Minibinder variants against a DUF192 domain-containing protein

Our target is a DUF192 domain-containing protein from Eubacteriales.

Target sequence: MTTVSLENFRTGETIASSVMYADSFWPRLRGLLGRSPLKPYEGLWLIPCQQVHMFGMKYSLSIWFINSRGEVCYILDQLKPGKISPHIKEASSILELPVGWAQKTGTRVGDVLIQSVNH

Starting minibinder sequence: MAVAGFYKADDDDGDDDDNLELAIYHYNMYKKAVKIVKDPVFRKNARRMIKALKGAIEELRRRQ

Structure prediction before any mutation:
């Protein structure tokens, strides 16, 4: 699984330094199921994806919907275990981050995320 | 976990036994979820996932 670093273009804030890239069937199906809570600056990027659920999860997440232009188009900064996100037609991918991460980083809908590949 | 997206498992990512267990878990979960979740978009995507998971389970069992 490829990892990437993410930065908010507008604010210059680091969003994540270690993002797992789930771009095939099994990683997307697995998600974070059975894993420890995300540490600060960790994340999982589900591509393609327009909706997520939290069945079987033991902790909450910040869920950011990203469109084809790389813009954040919808945010659920605390999606609790057992809940289902809305389906966001504009979204081409979904980024899962530690709960409250949009508030912590000052990220809002319309912001563009800059990515680079790392190991 | 993704509800909508790529529905064809064409990568051999990870252990077949782990993937089989994951597929069965999600298959059963989606079968229950479509009975109680009212969101029509979720229900449509869940049914697509159920079909994909059934196919994946059949293939993984064939490999055993």
């Amino acid at each position: 699984m490829t990892t990437v670093s993410l930065e908010n273009f507008r604010t210059g804030e680091t969003i994540a330094s270690s993002v797992m890239y789930a771009d095939s069937f099994w990683p997307r199906l697995r998600g974070l199921l059975g894993r420890s809570p995300l540490k600060p600056y960790e994340g999982l990027w589900l591509i393609p994806c327009q909706q997520v659920h939290m069945f079987g999860m033991k902790y909450s997440l910040s869920i950011w919907f990203i469109n084809s232009r790389g813009e954040v188009c919808y945010i659920l900064d605390q999606l609790k275990p057992g809940k289902i996100s809305p389906h966001i037609k504009e979204a081409s991918s979904i980024l899962e981050l530690p709960v409250g991460w949009a508030q912590k980083t000052g990220t809002r809908v319309g912001d563009v995320l800059i990515q680079s590949v790392n190991h | 976990m993704a509800v909508a997206g790529f529905y064809k498992a064409d990568d051999d990512d990870g252990d077949d036994d782990d993937n089989l267990e994951l597929a069965i878990y999600h298959y059963n979960m989606y079968k229950k979820a479509v009975k109680i979740v009212k969101d029509p978009v979720f229900r449509k995507n869940a049914r697509r996932m159920i079909k994909a998971l059934k196919g994946a389970i059949e293939e993984l069992r064939r490999r055993q």

Nothing here is measured in a laboratory: the structures and the effects on binding are all computational predictions.

In trial 1 we mutate the binder from A to D at position 4, and the modelled interface improves. The alanine, in the binder's N-terminal strand, only grazes the target. The aspartate rests against target C49 and Q50 and forms a hydrogen bond to the Q50 backbone, which may secure the strand. Elsewhere, binder M1 gains contact with target R30 and G31, while binder Y30 loses its hydrogen bond to target H53. This variant becomes the reference, the best design so far, on which we build and against which we compare.

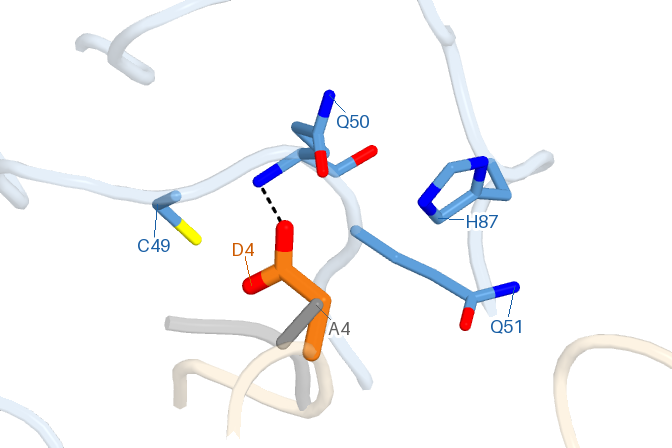
A to D at position 4, with the old side chain in gray, the new one in orange and target C49, Q50, Q51 and H87 in blue. Each close-up shows one of several predicted models, with close polar atoms joined by dashes; the text counts only contacts that most of the models share.

Trial 2 combines A to D at position 2 with A to M at position 23, and the pair is predicted to be severely damaging. In the reference, strand residue A2 shares a backbone hydrogen bond with target R28, and A23, in the first helix, lies against target W26. The variant cannot be placed reliably on the target, so we have no new contacts to inspect. Either site may lack room for a larger side chain, but we cannot separate the two. We keep neither mutation.

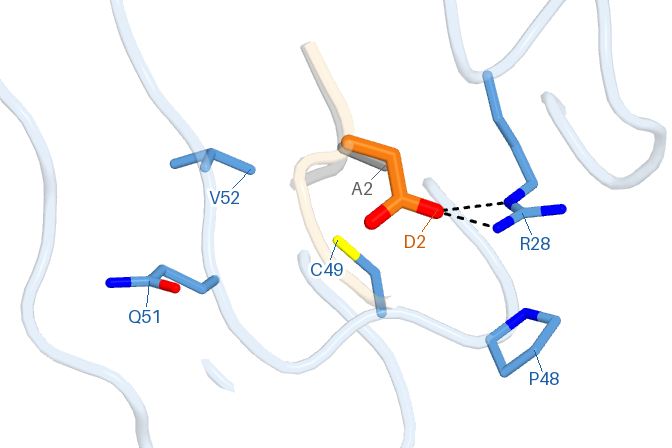
A to D at position 2, with target R28, P48, C49, Q51 and V52.

Trial 3 makes Y to M at position 25 and V to I at position 37, which are predicted to be tolerated. In the first helix, Y25 leans on target L33, whereas methionine hardly reaches it. Loop position 37 only skims target I84 with either side chain. Binder H26 gains a hydrogen bond to target H53, but there is no net benefit, and the reference stays.

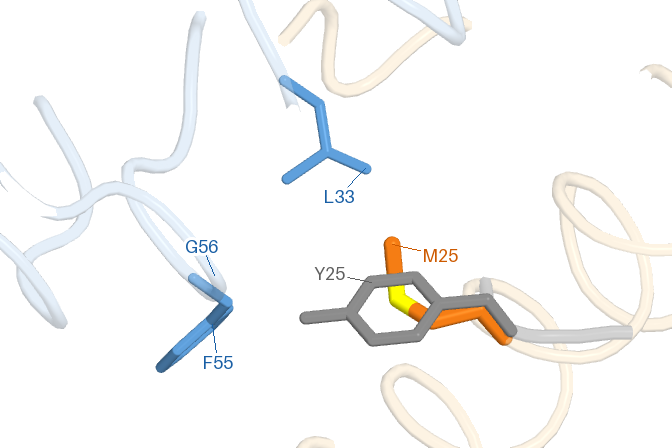
Y to M at position 25, near target L33, F55 and G56.

With trial 4, F to I at position 42, the modelled interface deteriorates sharply. From the second helix, the phenylalanine touches target Q51, F55 and I84; with isoleucine, no dependable binding arrangement emerges. Both residues are hydrophobic, so the likely lesson is shape: a shorter, branched side chain cannot cover the same surface as a broad ring. We retain F42.

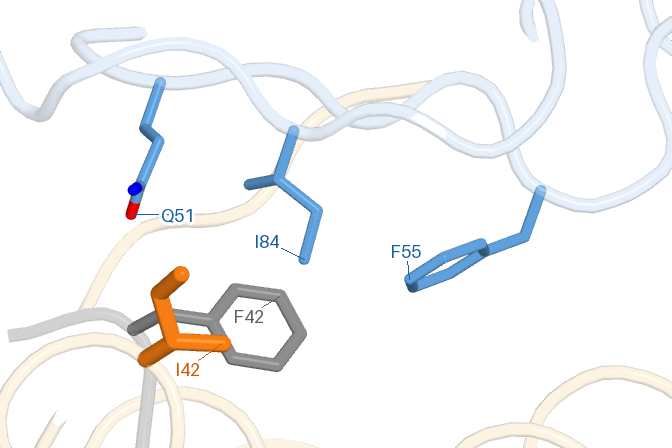
F to I at position 42, among target Q51, F55 and I84.

Trial 5 brings N to H at position 19 and L to D at position 53, and it underperforms badly in silico. Binder N19 had met target W26, and L53, in the second helix, had nestled against target F25 and L29. The new complex is too uncertain to read. Burying a carboxylate against hydrophobic residues is costly, which makes position 53 the natural suspect, although the trial does not isolate it. Both mutations are dropped.

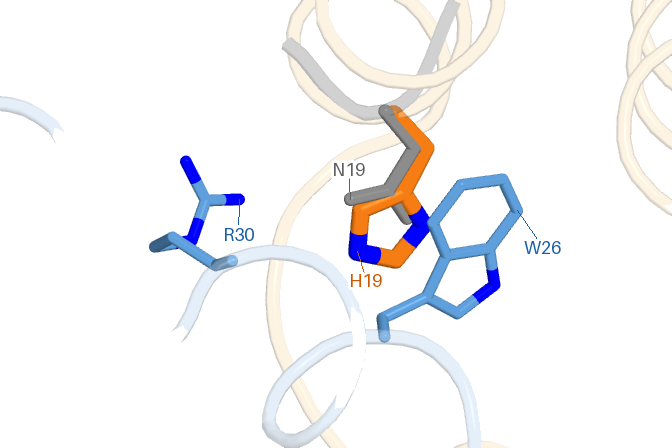
N to H at position 19, beside target W26 and R30.

In trial 6, F to D at position 6 and A to V at position 9 are together predicted to be advantageous. Both lie in the loop after the strand. F6 had no consistent partner, while D6 uses its backbone to hydrogen-bond with target R28. Valine meets the same target rings as alanine did, F25 and W26, but offers more nonpolar surface. A better seated loop, fuller packing or both could explain the gain. The two mutations enter the reference.

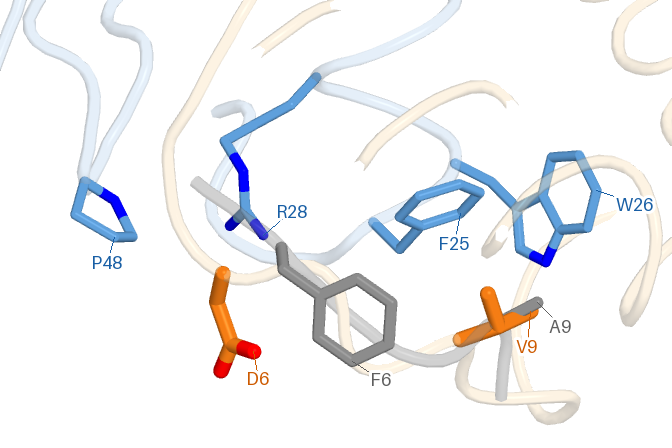
F to D at position 6 and A to V at position 9, with target F25, W26, R28 and P48.

Trial 7 takes D to F at position 4 and G to F at position 5, and the modelled interface deteriorates. In the current reference, D4 hydrogen-bonds to target H87 and to the backbone of target Q50 and Q51. Phenylalanine there makes only a backbone hydrogen bond with Q50. At loop position 5, the ring merely brushes target P48, as glycine did. We seem to have traded polar contacts for bulk that finds little use, and we keep the reference.

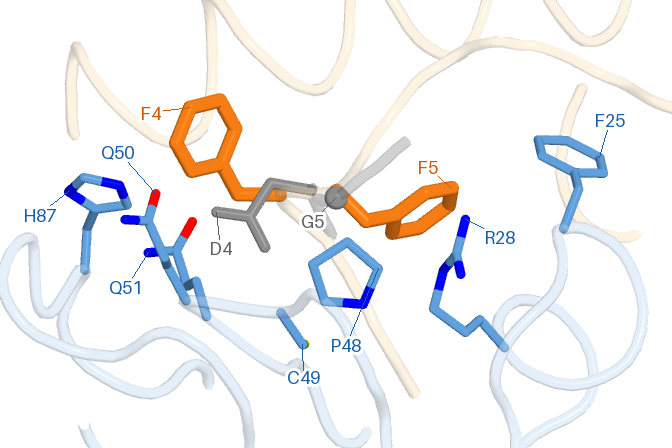
D to F at position 4 and G to F at position 5, with target residues including P48, Q50, Q51 and H87.

Trial 8, A to W at position 2 with D to V at position 6, underperforms in silico. Tryptophan touches target F25, R28 and C49, but the backbone hydrogen bond that alanine made with R28 is gone. V6 preserves its own backbone bond to R28 and adds contact with target P48, while binder D4 loses its bond to target H87. Notice that touching more residues need not help, perhaps because the large ring displaces the strand. Neither mutation goes forward.

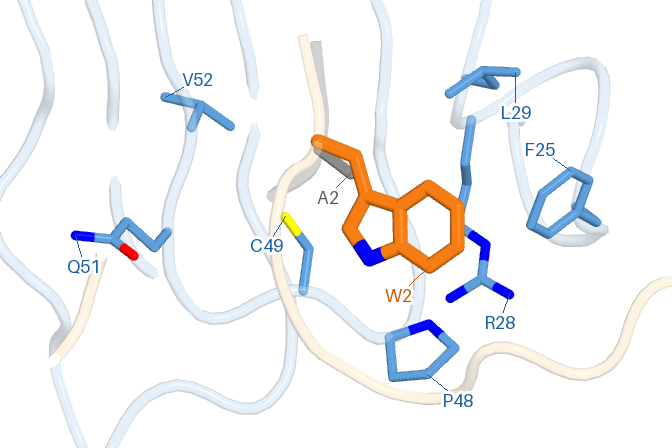
A to W at position 2, with target residues including F25, R28 and C49.

Trial 9 changes V to S at position 3, and this is predicted to be damaging. The strand's valine lies against target Q51, V52 and H53. Serine retains the backbone pairing with Q51 and adds further hydrogen bonds to it, yet keeps close packing only with V52. The bond from binder D4 to target H87 also disappears. The new polar contacts apparently do not repay the loss of nonpolar surface, so valine stays.

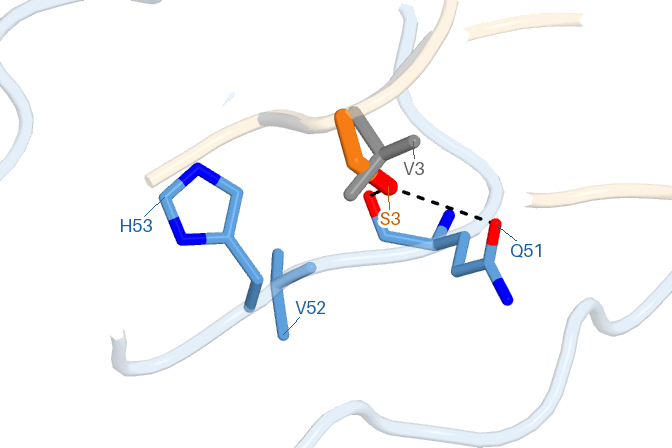
V to S at position 3, alongside target Q51, V52 and H53.

For trial 10 we have Y to F at position 7 and Y to M at position 25, and the variant performs on a par with the reference in silico. Either ring at loop position 7 has only glancing contact with target F25. Methionine again loosens the contact with target L33, suggesting that this contact contributes little. The reference is unchanged.

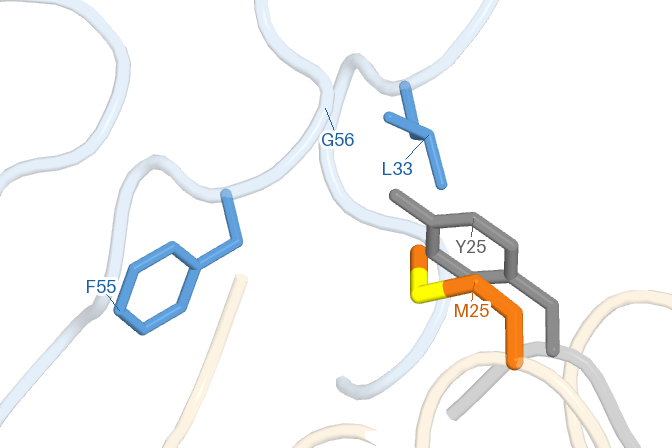
Y to M at position 25, with target L33, F55 and G56.

In trial 11, D to Q at position 4, the modelled interface deteriorates. Glutamine hydrogen-bonds to target Q50 and touches target H87, but gives up aspartate's hydrogen bonds to H87 and to the target backbone. Binder N45 gains a bond to target Q51, which is not enough. The longer side chain may fit less well so close to the target's strand, and we leave it behind.

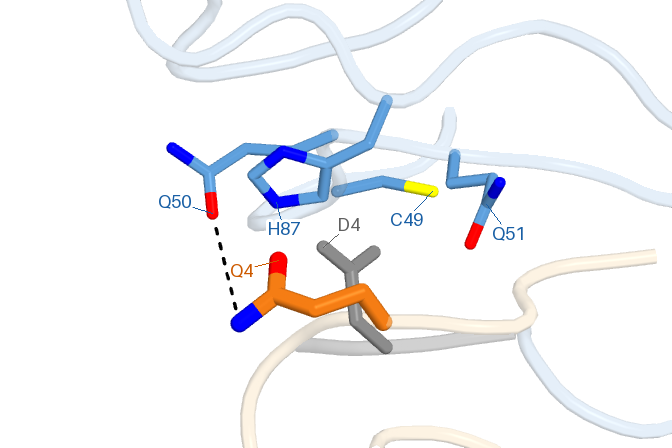
D to Q at position 4, near target C49, Q50, Q51 and H87.

Trial 12 pairs D to A at position 4 with N to K at position 19, and it outperforms the reference in silico. Alanine loses the bond to target H87, but sits against target Q50 and Q51 and pairs with both, backbone to backbone. In the first helix, lysine contacts target W26 as asparagine did, and its long, positively charged side chain may suit that ring. Binder D10 also gains contact with target S24, and binder N45 bonds to target Q51. This undoes the mutation favored in trial 1. The altered loop may have changed what position 4 prefers, or lysine may supply the gain; we cannot tell. Both mutations are carried forward.

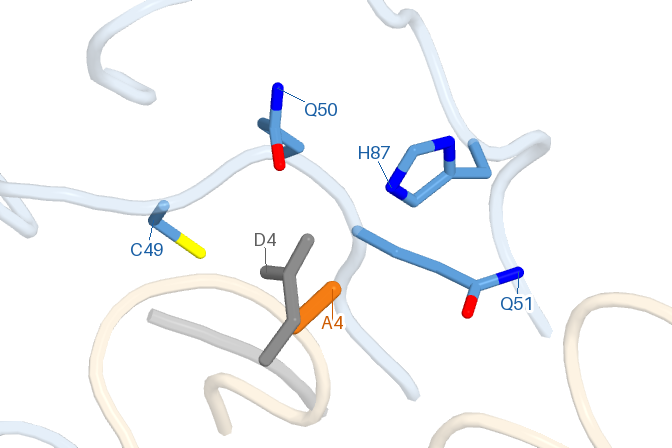
D to A at position 4, with target C49, Q50, Q51 and H87.

Trial 13, V to L at position 3, is predicted to be tolerated. Leucine makes backbone hydrogen bonds with target Q50 and Q51 and touches target H53 in place of V52, while binder A4 loses its hold on Q51. Gains and losses appear to cancel, consistent with a site that accepts either aliphatic residue. The reference keeps valine.

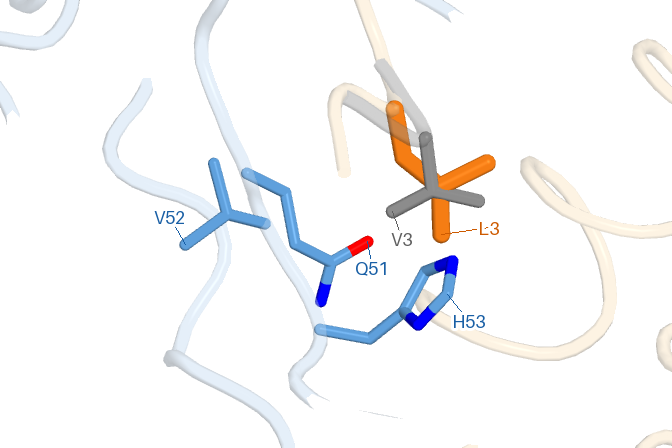
V to L at position 3, beside target Q51, V52 and H53.

Trial 14 makes D to L at position 39, and the modelled interface is neither better nor worse. This loop aspartate scarcely reaches target Q51, and leucine finds no lasting partner. Even a large chemical change seems to matter little at the edge of the interface. We do not adopt it.

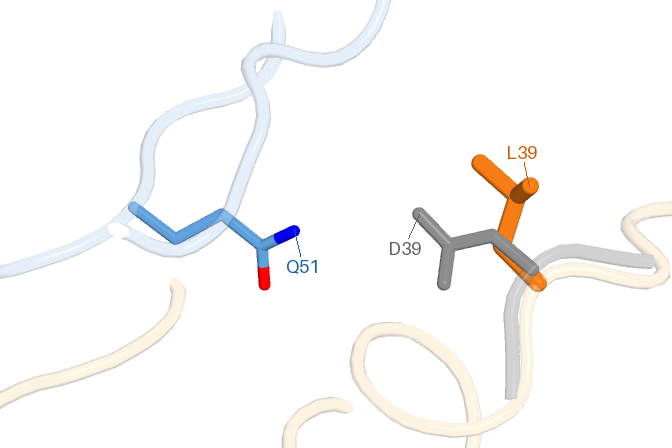
D to L at position 39, near target Q51.

In trial 15, M to N at position 1 and K to F at position 19 are predicted to be damaging. Methionine, at the start of the strand, spans target R30, L33, H53 and M57. Asparagine keeps L33 and H53 and adds hydrogen bonds to the backbone of target L29 and R30, but no longer reaches M57. Phenylalanine contacts target W26 as lysine did, while binder D10 loses its contacts with target S24, F25 and W26. Reduced hydrophobic packing or a disturbed loop could be responsible. The reference stands.

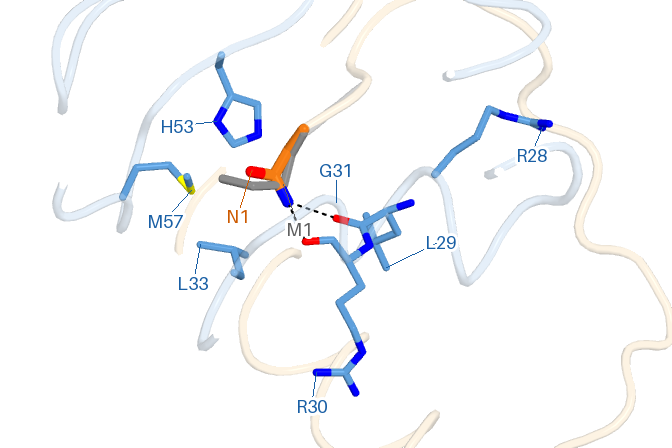
M to N at position 1, with target residues including L29, R30, L33, H53 and M57.

Trial 16 changes A to F at position 4, and the variant underperforms in silico. Phenylalanine retains the backbone bond with target Q50 but loses the one with Q51. Its neighbor, binder V3, loses its own bond to Q51 and its packing against target Q51 and V52. The ring probably pries the strand away, so alanine remains.

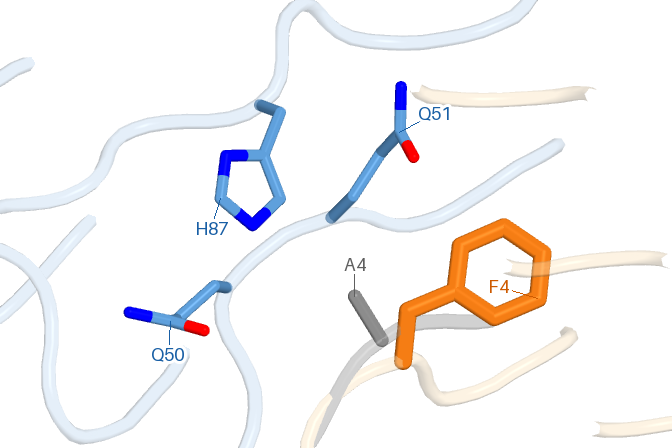
A to F at position 4, beside target Q50, Q51 and H87.

The best design overall is therefore the one from trial 12, which far outperforms the start in silico and has a confidently predicted interface. Its net mutations are F to D at position 6, A to V at position 9 and N to K at position 19.

Final sequence: MAVAGDYKVDDDDGDDDDKLELAIYHYNMYKKAVKIVKDPVFRKNARRMIKALKGAIEELRRRQ

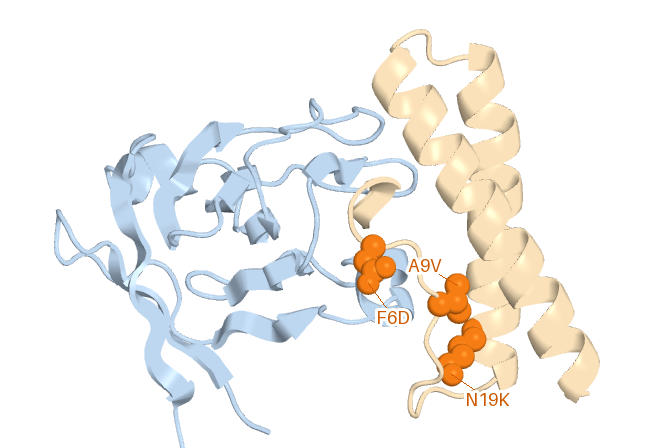
The whole final complex, with the target in pale blue, the binder in pale orange and the side chains that differ from the start as orange spheres.

So what does this target want from a binder? The predictions favor a short strand, positions 1 to 4, whose backbone bonds to target R28, Q50, Q51 and H53. Along it they favor valine or leucine over serine at position 3, and a short side chain, alanine or aspartate, over glutamine or phenylalanine at position 4. Methionine at position 1 and alanine at position 2 also look preferable, though that evidence comes from paired mutations.

Beyond the strand, they favor an aromatic ring at binder position 42, against target Q51, F55 and I84, and nonpolar cover for target F25, W26 and L29 from binder V9, A23 and L53. Binder D6, V9 and K19 belong to favorable combinations, without individual credit, while positions 7, 25, 37 and 39 tolerate the replacements tried. What the predictions suggest avoiding is bulk that disturbs the strand's pairing, a negative charge in the hydrophobic patch, and giving up nonpolar contact merely to add hydrogen bonds.